Antibody Fv design against a Klebsiella transposase

The site on this Klebsiella transposase is chemically mixed. Its strands and loops set greasy side chains among acids, bases, amides and exposed backbone, so a binder has to cover nonpolar surface while finding partners for the polar groups it buries. Every structure here is a prediction, and every verdict on binding is computed from those structures rather than measured.

Target sequence: MKHNDFKRLVMQEMANGAVRFKVVCIDKEISLCWTNAQGFLCNSILYTVKRSRMSQCERRRLQMYRLWLKNEIP

Starting Fv: VH: EVQLQQSGAELVRAGSSVKMSCKASGYSFRRYLMNWVKQRPGQGLEWIGYIFPAWDTTKYNEKFKGKTTLTVDKSSSTAYMQLRSLTSEDSAVYFCARTDNGNRANSFAYWGQGTTLTVSS VL: DIQMTQTTSSLSASLGDRVTISCRASQDIKNYLNWYQQKPDGTVSLLIYYADKLQSGVPSRFSGSGSGTDYSLTISNLEQEDIATYFCQQTNQVLLTFGGGTKLEIK

Co-folded model of the target and the binder:
Amino acid sequence: MKHNDFKRLVMQEMANGAVRFKVVCIDKEISLCWTNAQGFLCNSILYTVKRSRMSQCERRRLQMYRLWLKNEIP
Amino acid sequence: EVQLQQSGAELVRAGSSVKMSCKASGYSFRRYLMNWVKQRPGQGLEWIGYIFPAWDTTKYNEKFKGKTTLTVDKSSSTAYMQLRSLTSEDSAVYFCARTDNGNRANSFAYWGQGTTLTVSS
Amino acid sequence: DIQMTQTTSSLSASLGDRVTISCRASQDIKNYLNWYQQKPDGTVSLLIYYADKLQSGVPSRFSGSGSGTDYSLTISNLEQEDIATYFCQQTNQVLLTFGGGTKLEIK
Repeated sequence: MKHNDFKRLVMQEMANGAVRFKVVCIDKEISLCWTNAQGFLCNSILYTVKRSRMSQCERRRLQMYRLWLKNEIP
Repeated sequence: EVQLQQSGAELVRAGSSVKMSCKASGYSFRRYLMNWVKQRPGQGLEWIGYIFPAWDTTKYNEKFKGKTTLTVDKSSSTAYMQLRSLTSEDSAVYFCARTDNGNRANSFAYWGQGTTLTVSS
Repeated sequence: DIQMTQTTSSLSASLGDRVTISCRASQDIKNYLNWYQQKPDGTVSLLIYYADKLQSGVPSRFSGSGSGTDYSLTISNLEQEDIATYFCQQTNQVLLTFGGGTKLEIK
């Protein structure tokens, strides 16, 4: 998922009442997770880690998603 | 190709415990909520709760909080429901069902075949 | 808590009939209303989601309607395979709740 698509998804779900956004690793899939207005836990894949260990590029990408959430979402 | 295969029928004594299983295939098990539903003979459907396999996070219908424990085994893509202190009121068919995530109506698009539990005195 | 009521517990109809099954919520559920079919063998499947959206693979003779607190499932041109019990479900908020079911039988 490109960074602009990620921002759009977060802003859209926030407008619909979603809360508790975070970026986590599920298996090798770096994922956005949130709770929707109805109380369901939801997730969407941002990108997949290619190898058993995250590359420096992949770690920087993860930090970018997390930083944006921290700065833009209460 | 999404399939939920539940364990076989159980006949157990009152006062004991039982643990039934729901084996999932054809999708990313960790990413979807797994629900459990109770149906007593000739009665409607009652939501027990769900578990999110990625985090082992549970939410229970308050009516079932002291009765049930929901768990998962991520390595085998299997969800479990344990019922304790069994009484005749626990005799029912139990279903597992997966919630669709995202923009869907949080509907249960995929159901297991059900597990019949009979509690004898 | 949101209570879901299906006042008709049993309904008899003839093949080819148009059948309507009603479901009422105790409060506005904002179209977060699903319909399920349980066949006589116990198999449960999703028919309609979000009040009026037809699930993939479900025949077009099934339709849903309603809003607010009042919802309906309609089966046009009833077929033998439609003999089942039909449940509504609200997903507007957790605690999820189902209607009591409406058993459909052939005359």

Numbering runs sequentially along each chain. Binder residues are marked VH or VL, and unmarked residues belong to the target. Each mutant is made from the current lead and compared with it.

In the starting design, VH CDR-H1 faces the acids D27 and E29, and CDR-H2 lies over V24, I26, C33 and L41. Side chains from both VH and VL gather around F40, next to Q38 and G39.

Mutant 1. VH R30→K/R31→F is far less likely to bind, by the model. In the lead, VH R30 forms a salt bridge with D27, while VH R31 pairs with E29, hydrogen bonds to S31 and N43, and rests against I45. Lysine keeps a positive charge, but phenylalanine can make none of those polar side-chain interactions. This makes VH F31 the likelier culprit, although the mutant yields no reliable pose to inspect.

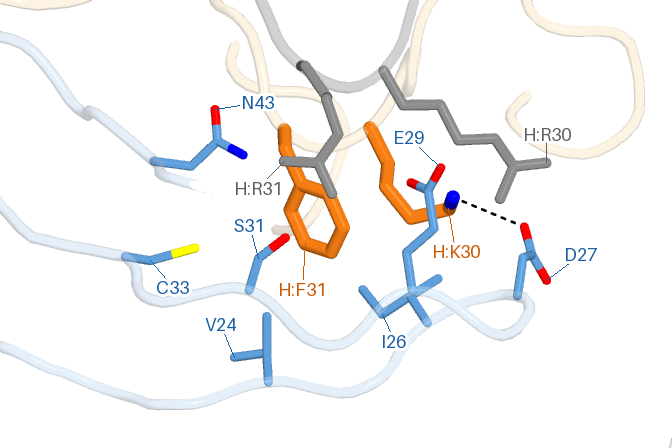
VH R30→K/R31→F near D27, E29, S31 and N43, with old side chains gray, new ones orange and target residues blue. Dashes in these pictures mark polar contacts in a single prediction; the text counts only contacts that most of the models share.

Mutant 2. VH R31→K/W55→L leaves predicted affinity about unchanged. VH K31 keeps the E29 salt bridge and the backbone hydrogen bond to N43, but loses arginine's side-chain hydrogen bonds to S31 and N43. In CDR-H2, VH W55 covers K22, V24, C33 and L41, whereas leucine only grazes K22. Both replacements may be harmless, or their effects may cancel. The starting design remains the lead.

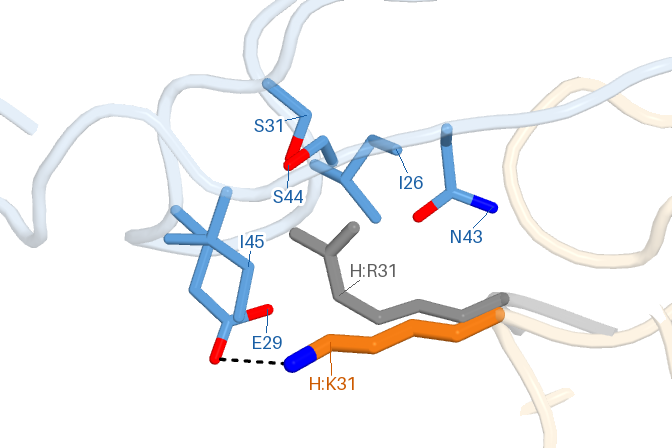
VH R31→K beside E29, S31, N43 and I45.

Mutant 3. VH L33→N with VL V94→L is predicted to bind more tightly and becomes the current lead. VH N33 still lies against F40, and its amide adds a hydrogen bond to the L41 backbone that a leucine side chain cannot make. In CDR-L3, VL L94 keeps contact with G39 and F40, though the backbone hydrogen bond to Q38 goes. VH Y50 also gains contact with F40, and VH N106 a hydrogen bond to Q38. Satisfying the L41 backbone is a plausible benefit, but neither replacement is tested alone.

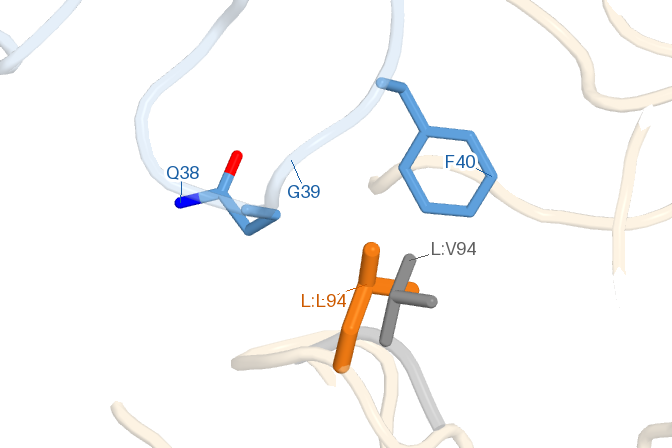
VL V94→L beside Q38, G39 and F40.

Mutant 4. Predicted affinity falls sharply with VH T57→H/N106→R. In the lead, VH T57 rests on L41, and VH N106 in CDR-H3 hydrogen bonds to N36 and Q38 while touching F40. Both replacements are larger, and arginine brings a charge to neutral partners. Crowding is a possible cause, but the model cannot place this mutant with any certainty.

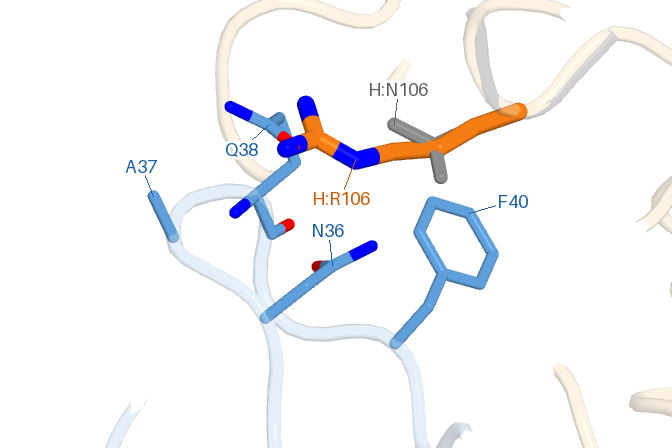
VH N106→R laid onto the lead's pose, near N36, Q38 and F40.

Mutant 5. VH R31→N/W55→D scores far below the current lead. Asparagine has neither the reach of VH R31 nor its charge for pairing with E29. Aspartate puts an acid where VH W55 covers the nonpolar V24, C33 and L41, and K22 nearby may be too little compensation. Either replacement could be responsible, and no dependable complex emerges to tell them apart.

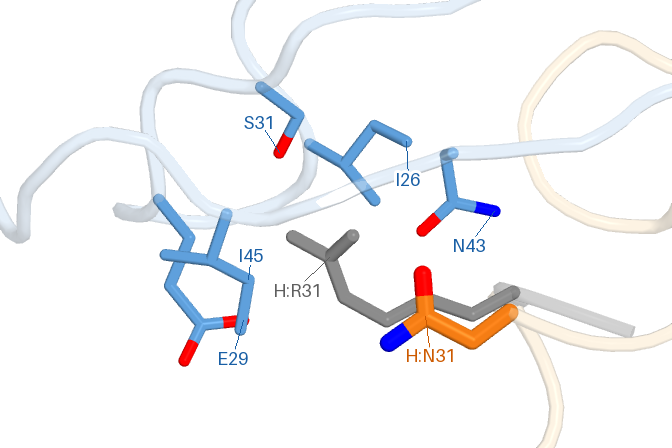
VH R31→N laid onto the lead's pose, near E29, S31 and N43.

Mutant 6. VH R30→L with VL L95→P is computed to be favorable, and both replacements are carried forward. VH L30 gives up the D27 salt bridge and keeps only the contact with I26, so that ion pair appears dispensable. Exposed salt bridges often gain little over solvation by water, while leucine is a natural partner for isoleucine. VL position 95 has no consistent target contact before or after. Proline might help by stiffening CDR-L3, but the credit cannot be divided.

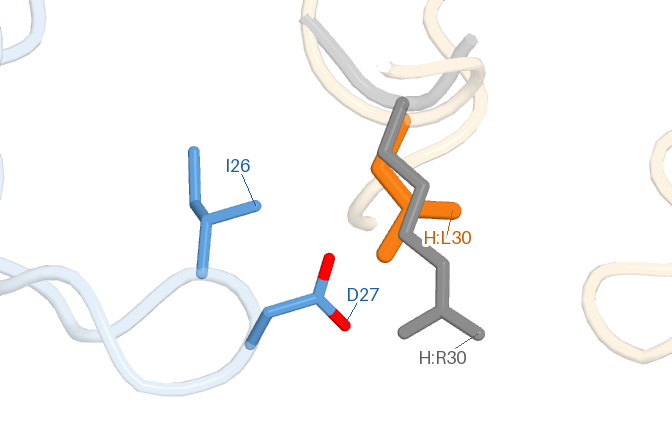
VH R30→L beside I26 and D27.

Mutant 7. With VH N35→G/A54→N, the Fv is predicted to bind more weakly. Glycine removes the light touch of VH N35 on F40, and the contacts of VH N33 with F40 and VL L94 with G39 also disappear. VH N54 still meets I26, but offers an amide to a hydrocarbon side chain. Looser support around F40 or that polar mismatch could explain the decline.

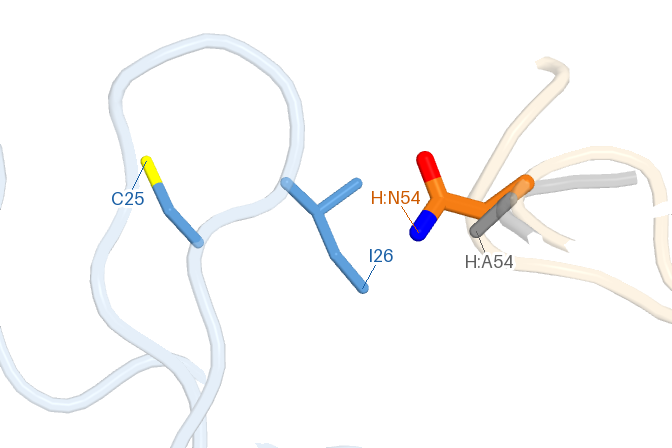
VH A54→N beside C25 and I26.

Mutant 8. VH T57→D/T99→E is computed to be strongly unfavorable. The new side chains touch the same partners as the threonines, with VH D57 on L41 and VH E99, in CDR-H3, on F40. Meanwhile, VH N33 loses contact with F40. Both carboxylates now lie against nonpolar groups, where they probably shed water without gaining a countercharge.

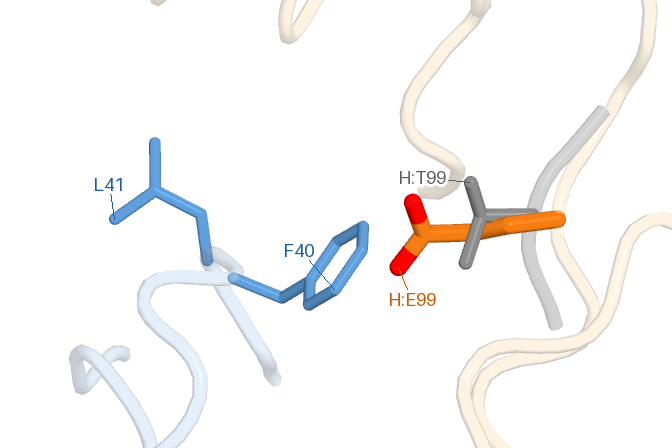
VH T99→E near F40 and L41.

Mutant 9. VH T99→E alone also scores below the current lead, by a smaller margin. Glutamate again sits against F40, and VH N33 again loses its contact there. This isolates a penalty for the acid at VH position 99. The comparison with mutant 8 suggests that VH D57 on L41 adds a cost of its own.

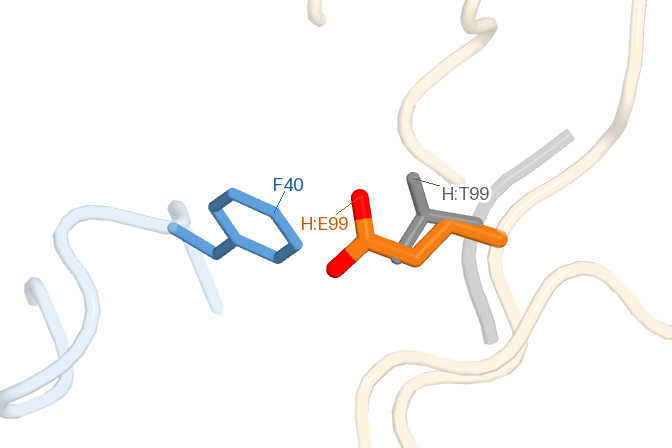
VH T99→E beside F40.

Mutant 10. Predicted affinity falls for VH N106→Y with VL T91→H. Tyrosine lies against N36 and C42, giving up the asparagine's hydrogen bond to N36 and its contact with F40. VL H91 only brushes Q38, as threonine does, while VL Y32 loses its contact with that residue. A new hydrogen bond from VH S28 to D27 does not make up the difference. As in mutant 4, enlarging VH position 106 may disturb the fit, but a second replacement again clouds the cause.

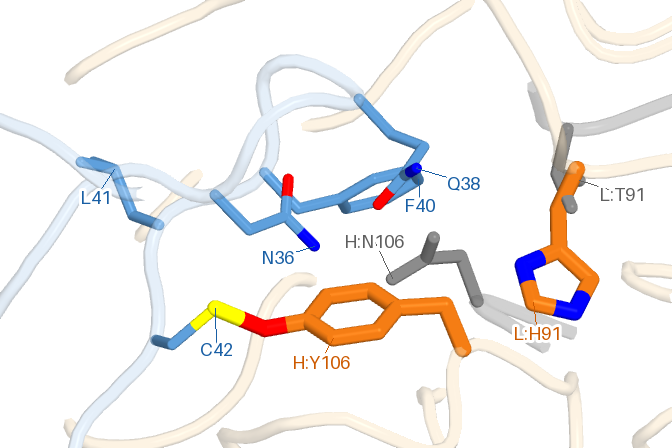
VH N106→Y and VL T91→H near N36, Q38, F40 and C42.

Mutant 11. VL N31→K makes no appreciable difference to predicted binding and is not kept. Neither side chain at this CDR-L1 position holds a lasting contact with the target, so the added charge presumably stays in solvent.

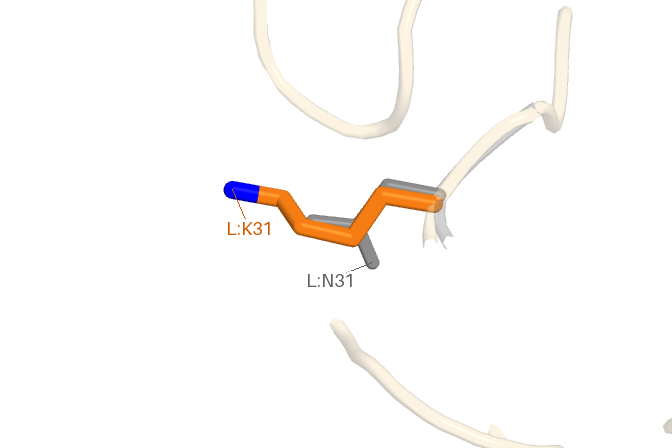
VL N31→K, with no target residue close enough to be drawn.

Mutant 12. The model rates VH R31→F/Y50→F as much less likely to bind. Phenylalanine at VH position 31 cannot reproduce the bonds to E29, S31 and the N43 side chain. At VH position 50 it keeps a ring that could meet F40, but lacks the hydroxyl that bonds to the G39 backbone. No trustworthy pose results. Each mutant that takes the positive charge from VH position 31 fares this badly, which implicates the E29 pairing, although all carry a second replacement.

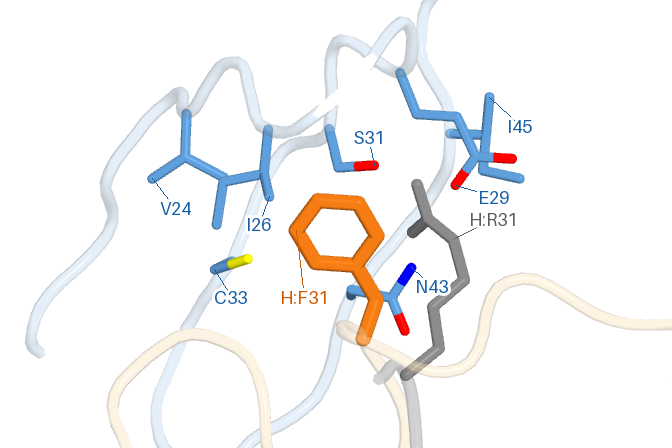
VH R31→F near E29, S31, N43 and I45.

Mutant 13. VH S28→G/K59→R scores about level with the current lead, which stays in place. Glycine removes a faint contact with D27, and arginine skims G39 just as lysine does. Both positions lie at the rim of the interface, which probably explains the tolerance.

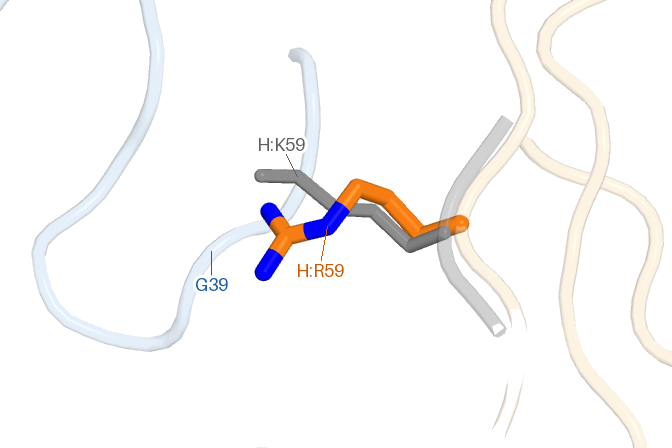
VH K59→R beside G39.

Mutant 14. VH W55→L alone raises predicted affinity greatly and becomes the current lead. Tryptophan spans K22, V24, I26 and C33, while leucine touches just V24 and C33. Nearby, VH Y50 gains a hydrogen bond to the L41 backbone and VH F52 gains contact with N43. The smaller hydrophobe apparently lets CDR-H2 seat better on the strands. In mutant 2, VH K31 may have offset this benefit, though that Fv also differs at other positions.

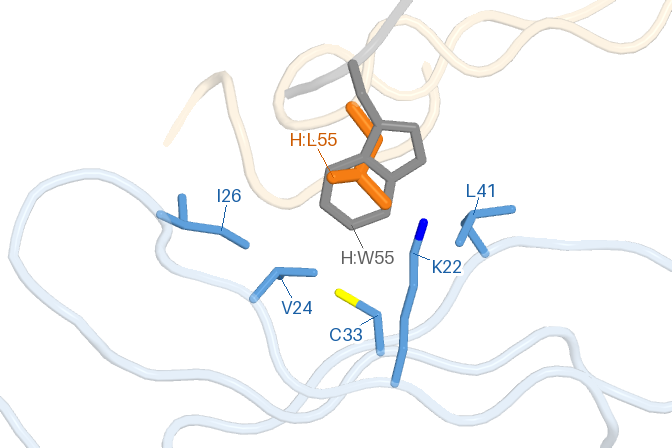
VH W55→L near K22, V24, I26, C33 and L41.

Mutant 15. VH L55→N/N101→R is predicted to bind more weakly than the new lead. VH N55 leaves V24 and C33 and only grazes L41, and VH F52 loses N43. In CDR-H3, VH N101 lightly touches L41 and N43, and arginine retains only the slight N43 contact. Together with mutant 5, this suggests that VH position 55 needs nonpolar character as well as modest size, although VH R101 may share the blame.

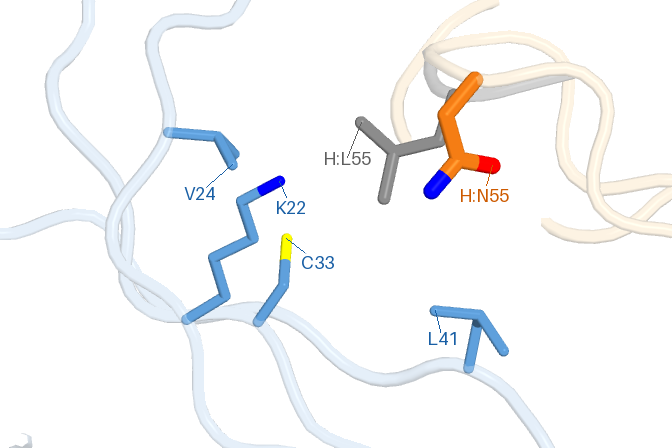
VH L55→N near V24, C33 and L41.

Mutant 16. VH F52→W causes a large drop in predicted affinity. Tryptophan keeps phenylalanine's contacts with L41 and N43 and extends to I26 and C33. However, VH Y50 loses its hydrogen bond to the L41 backbone, and VH L55 loses C33. The larger ring seems to gain its contacts by displacing its neighbors, undoing part of the fit seen in mutant 14.

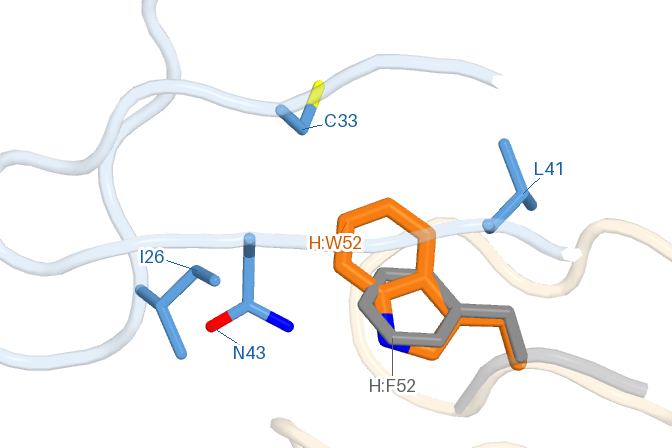
VH F52→W among I26, C33, L41 and N43.

Mutant 17. VH T99→L with VL L96→V is computed to be roughly neutral and is not adopted. Both positions stay on F40, one growing as the other shrinks. VH N33 gains contact with L41 and VH N106 bonds to Q38, while VH N101 takes up a hydrogen bond to the L41 backbone as VH Y50 loses its own. These shifts seem to balance. Tolerance of leucine suggests that the trouble with VH E99 is its charge more than its size.

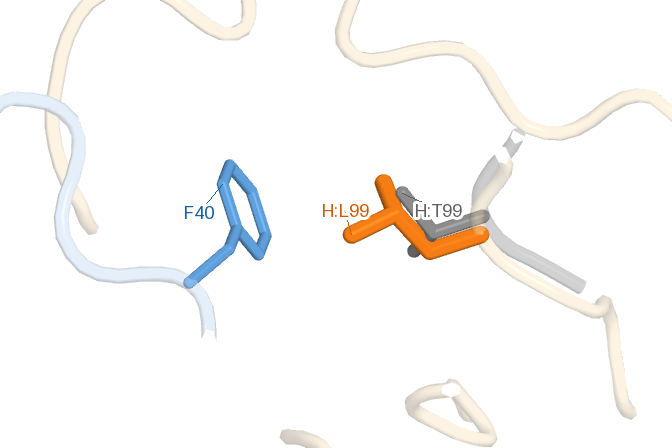
VH T99→L beside F40.

Mutant 18. Predicted affinity holds about steady with VH G102→P/N103→T, so the lead is unchanged. Neither original CDR-H3 residue has a persistent target contact. Proline reaches C42 while threonine stays clear, and the added contact brings no evident gain.

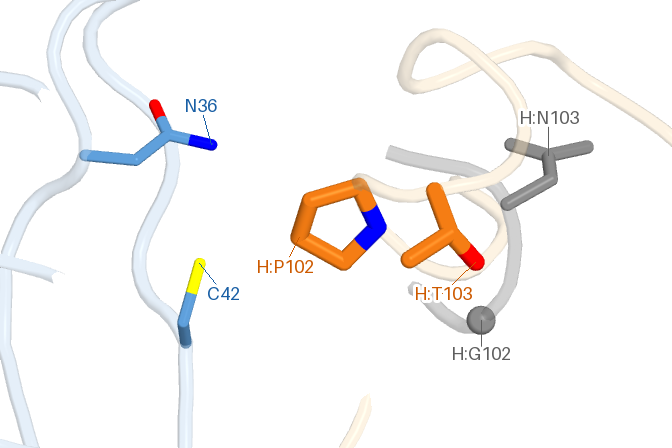
VH G102→P/N103→T near N36 and C42, with the old binder laid onto the new pose.

The best design overall is mutant 14, which carries VH R30→L/L33→N/W55→L and VL V94→L/L95→P. It scores far above the starting Fv, and its interface is predicted with confidence.

Final Fv: VH: EVQLQQSGAELVRAGSSVKMSCKASGYSFLRYNMNWVKQRPGQGLEWIGYIFPALDTTKYNEKFKGKTTLTVDKSSSTAYMQLRSLTSEDSAVYFCARTDNGNRANSFAYWGQGTTLTVSS VL: DIQMTQTTSSLSASLGDRVTISCRASQDIKNYLNWYQQKPDGTVSLLIYYADKLQSGVPSRFSGSGSGTDYSLTISNLEQEDIATYFCQQTNQLPLTFGGGTKLEIK

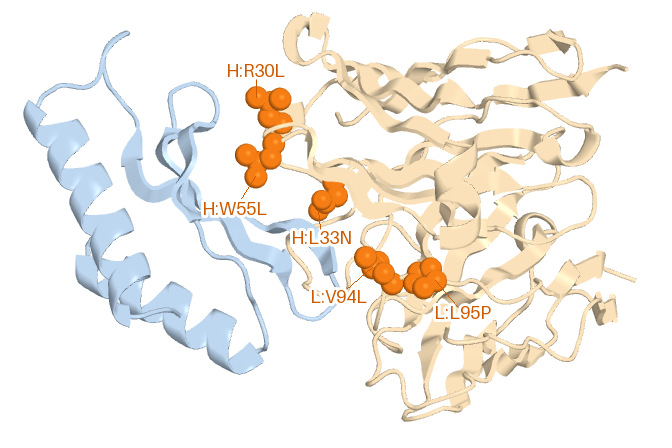
The whole final complex, with the target pale blue, the binder pale orange and side chains that differ from the start shown as orange spheres.

For this target, the predictions favor an uncharged enclosure around F40, built from VH Y50, T99 and N106 and VL L94 and L96, with VL Y32 on neighboring Q38. Neutral polar groups complete it: VH N33 bonds to the L41 backbone, the VH Y50 hydroxyl to the G39 and L41 backbone, and VH N106 to N36.

They also favor a long, positive side chain at VH position 31. Arginine serves E29, S31 and N43 together, and lysine is tolerated in the one pairing tried. The nonpolar strand surface suits hydrophobes of moderate size, with VH L55 on V24 and C33, VH F52 on L41, and VH L30 and A54 on I26. The D27 salt bridge appears optional, and VH positions 28, 59, 102 and 103 and VL position 31 accept the replacements tried.

The predictions disfavor tryptophan at VH positions 52 and 55, and acids against F40 or L41. On the evidence of paired replacements, they also argue against an uncharged VH position 31, polar side chains at VH positions 54 and 55, and bulk at VH position 106. In the model, a side chain that lets its neighbors seat well is worth more than one that touches more of the target.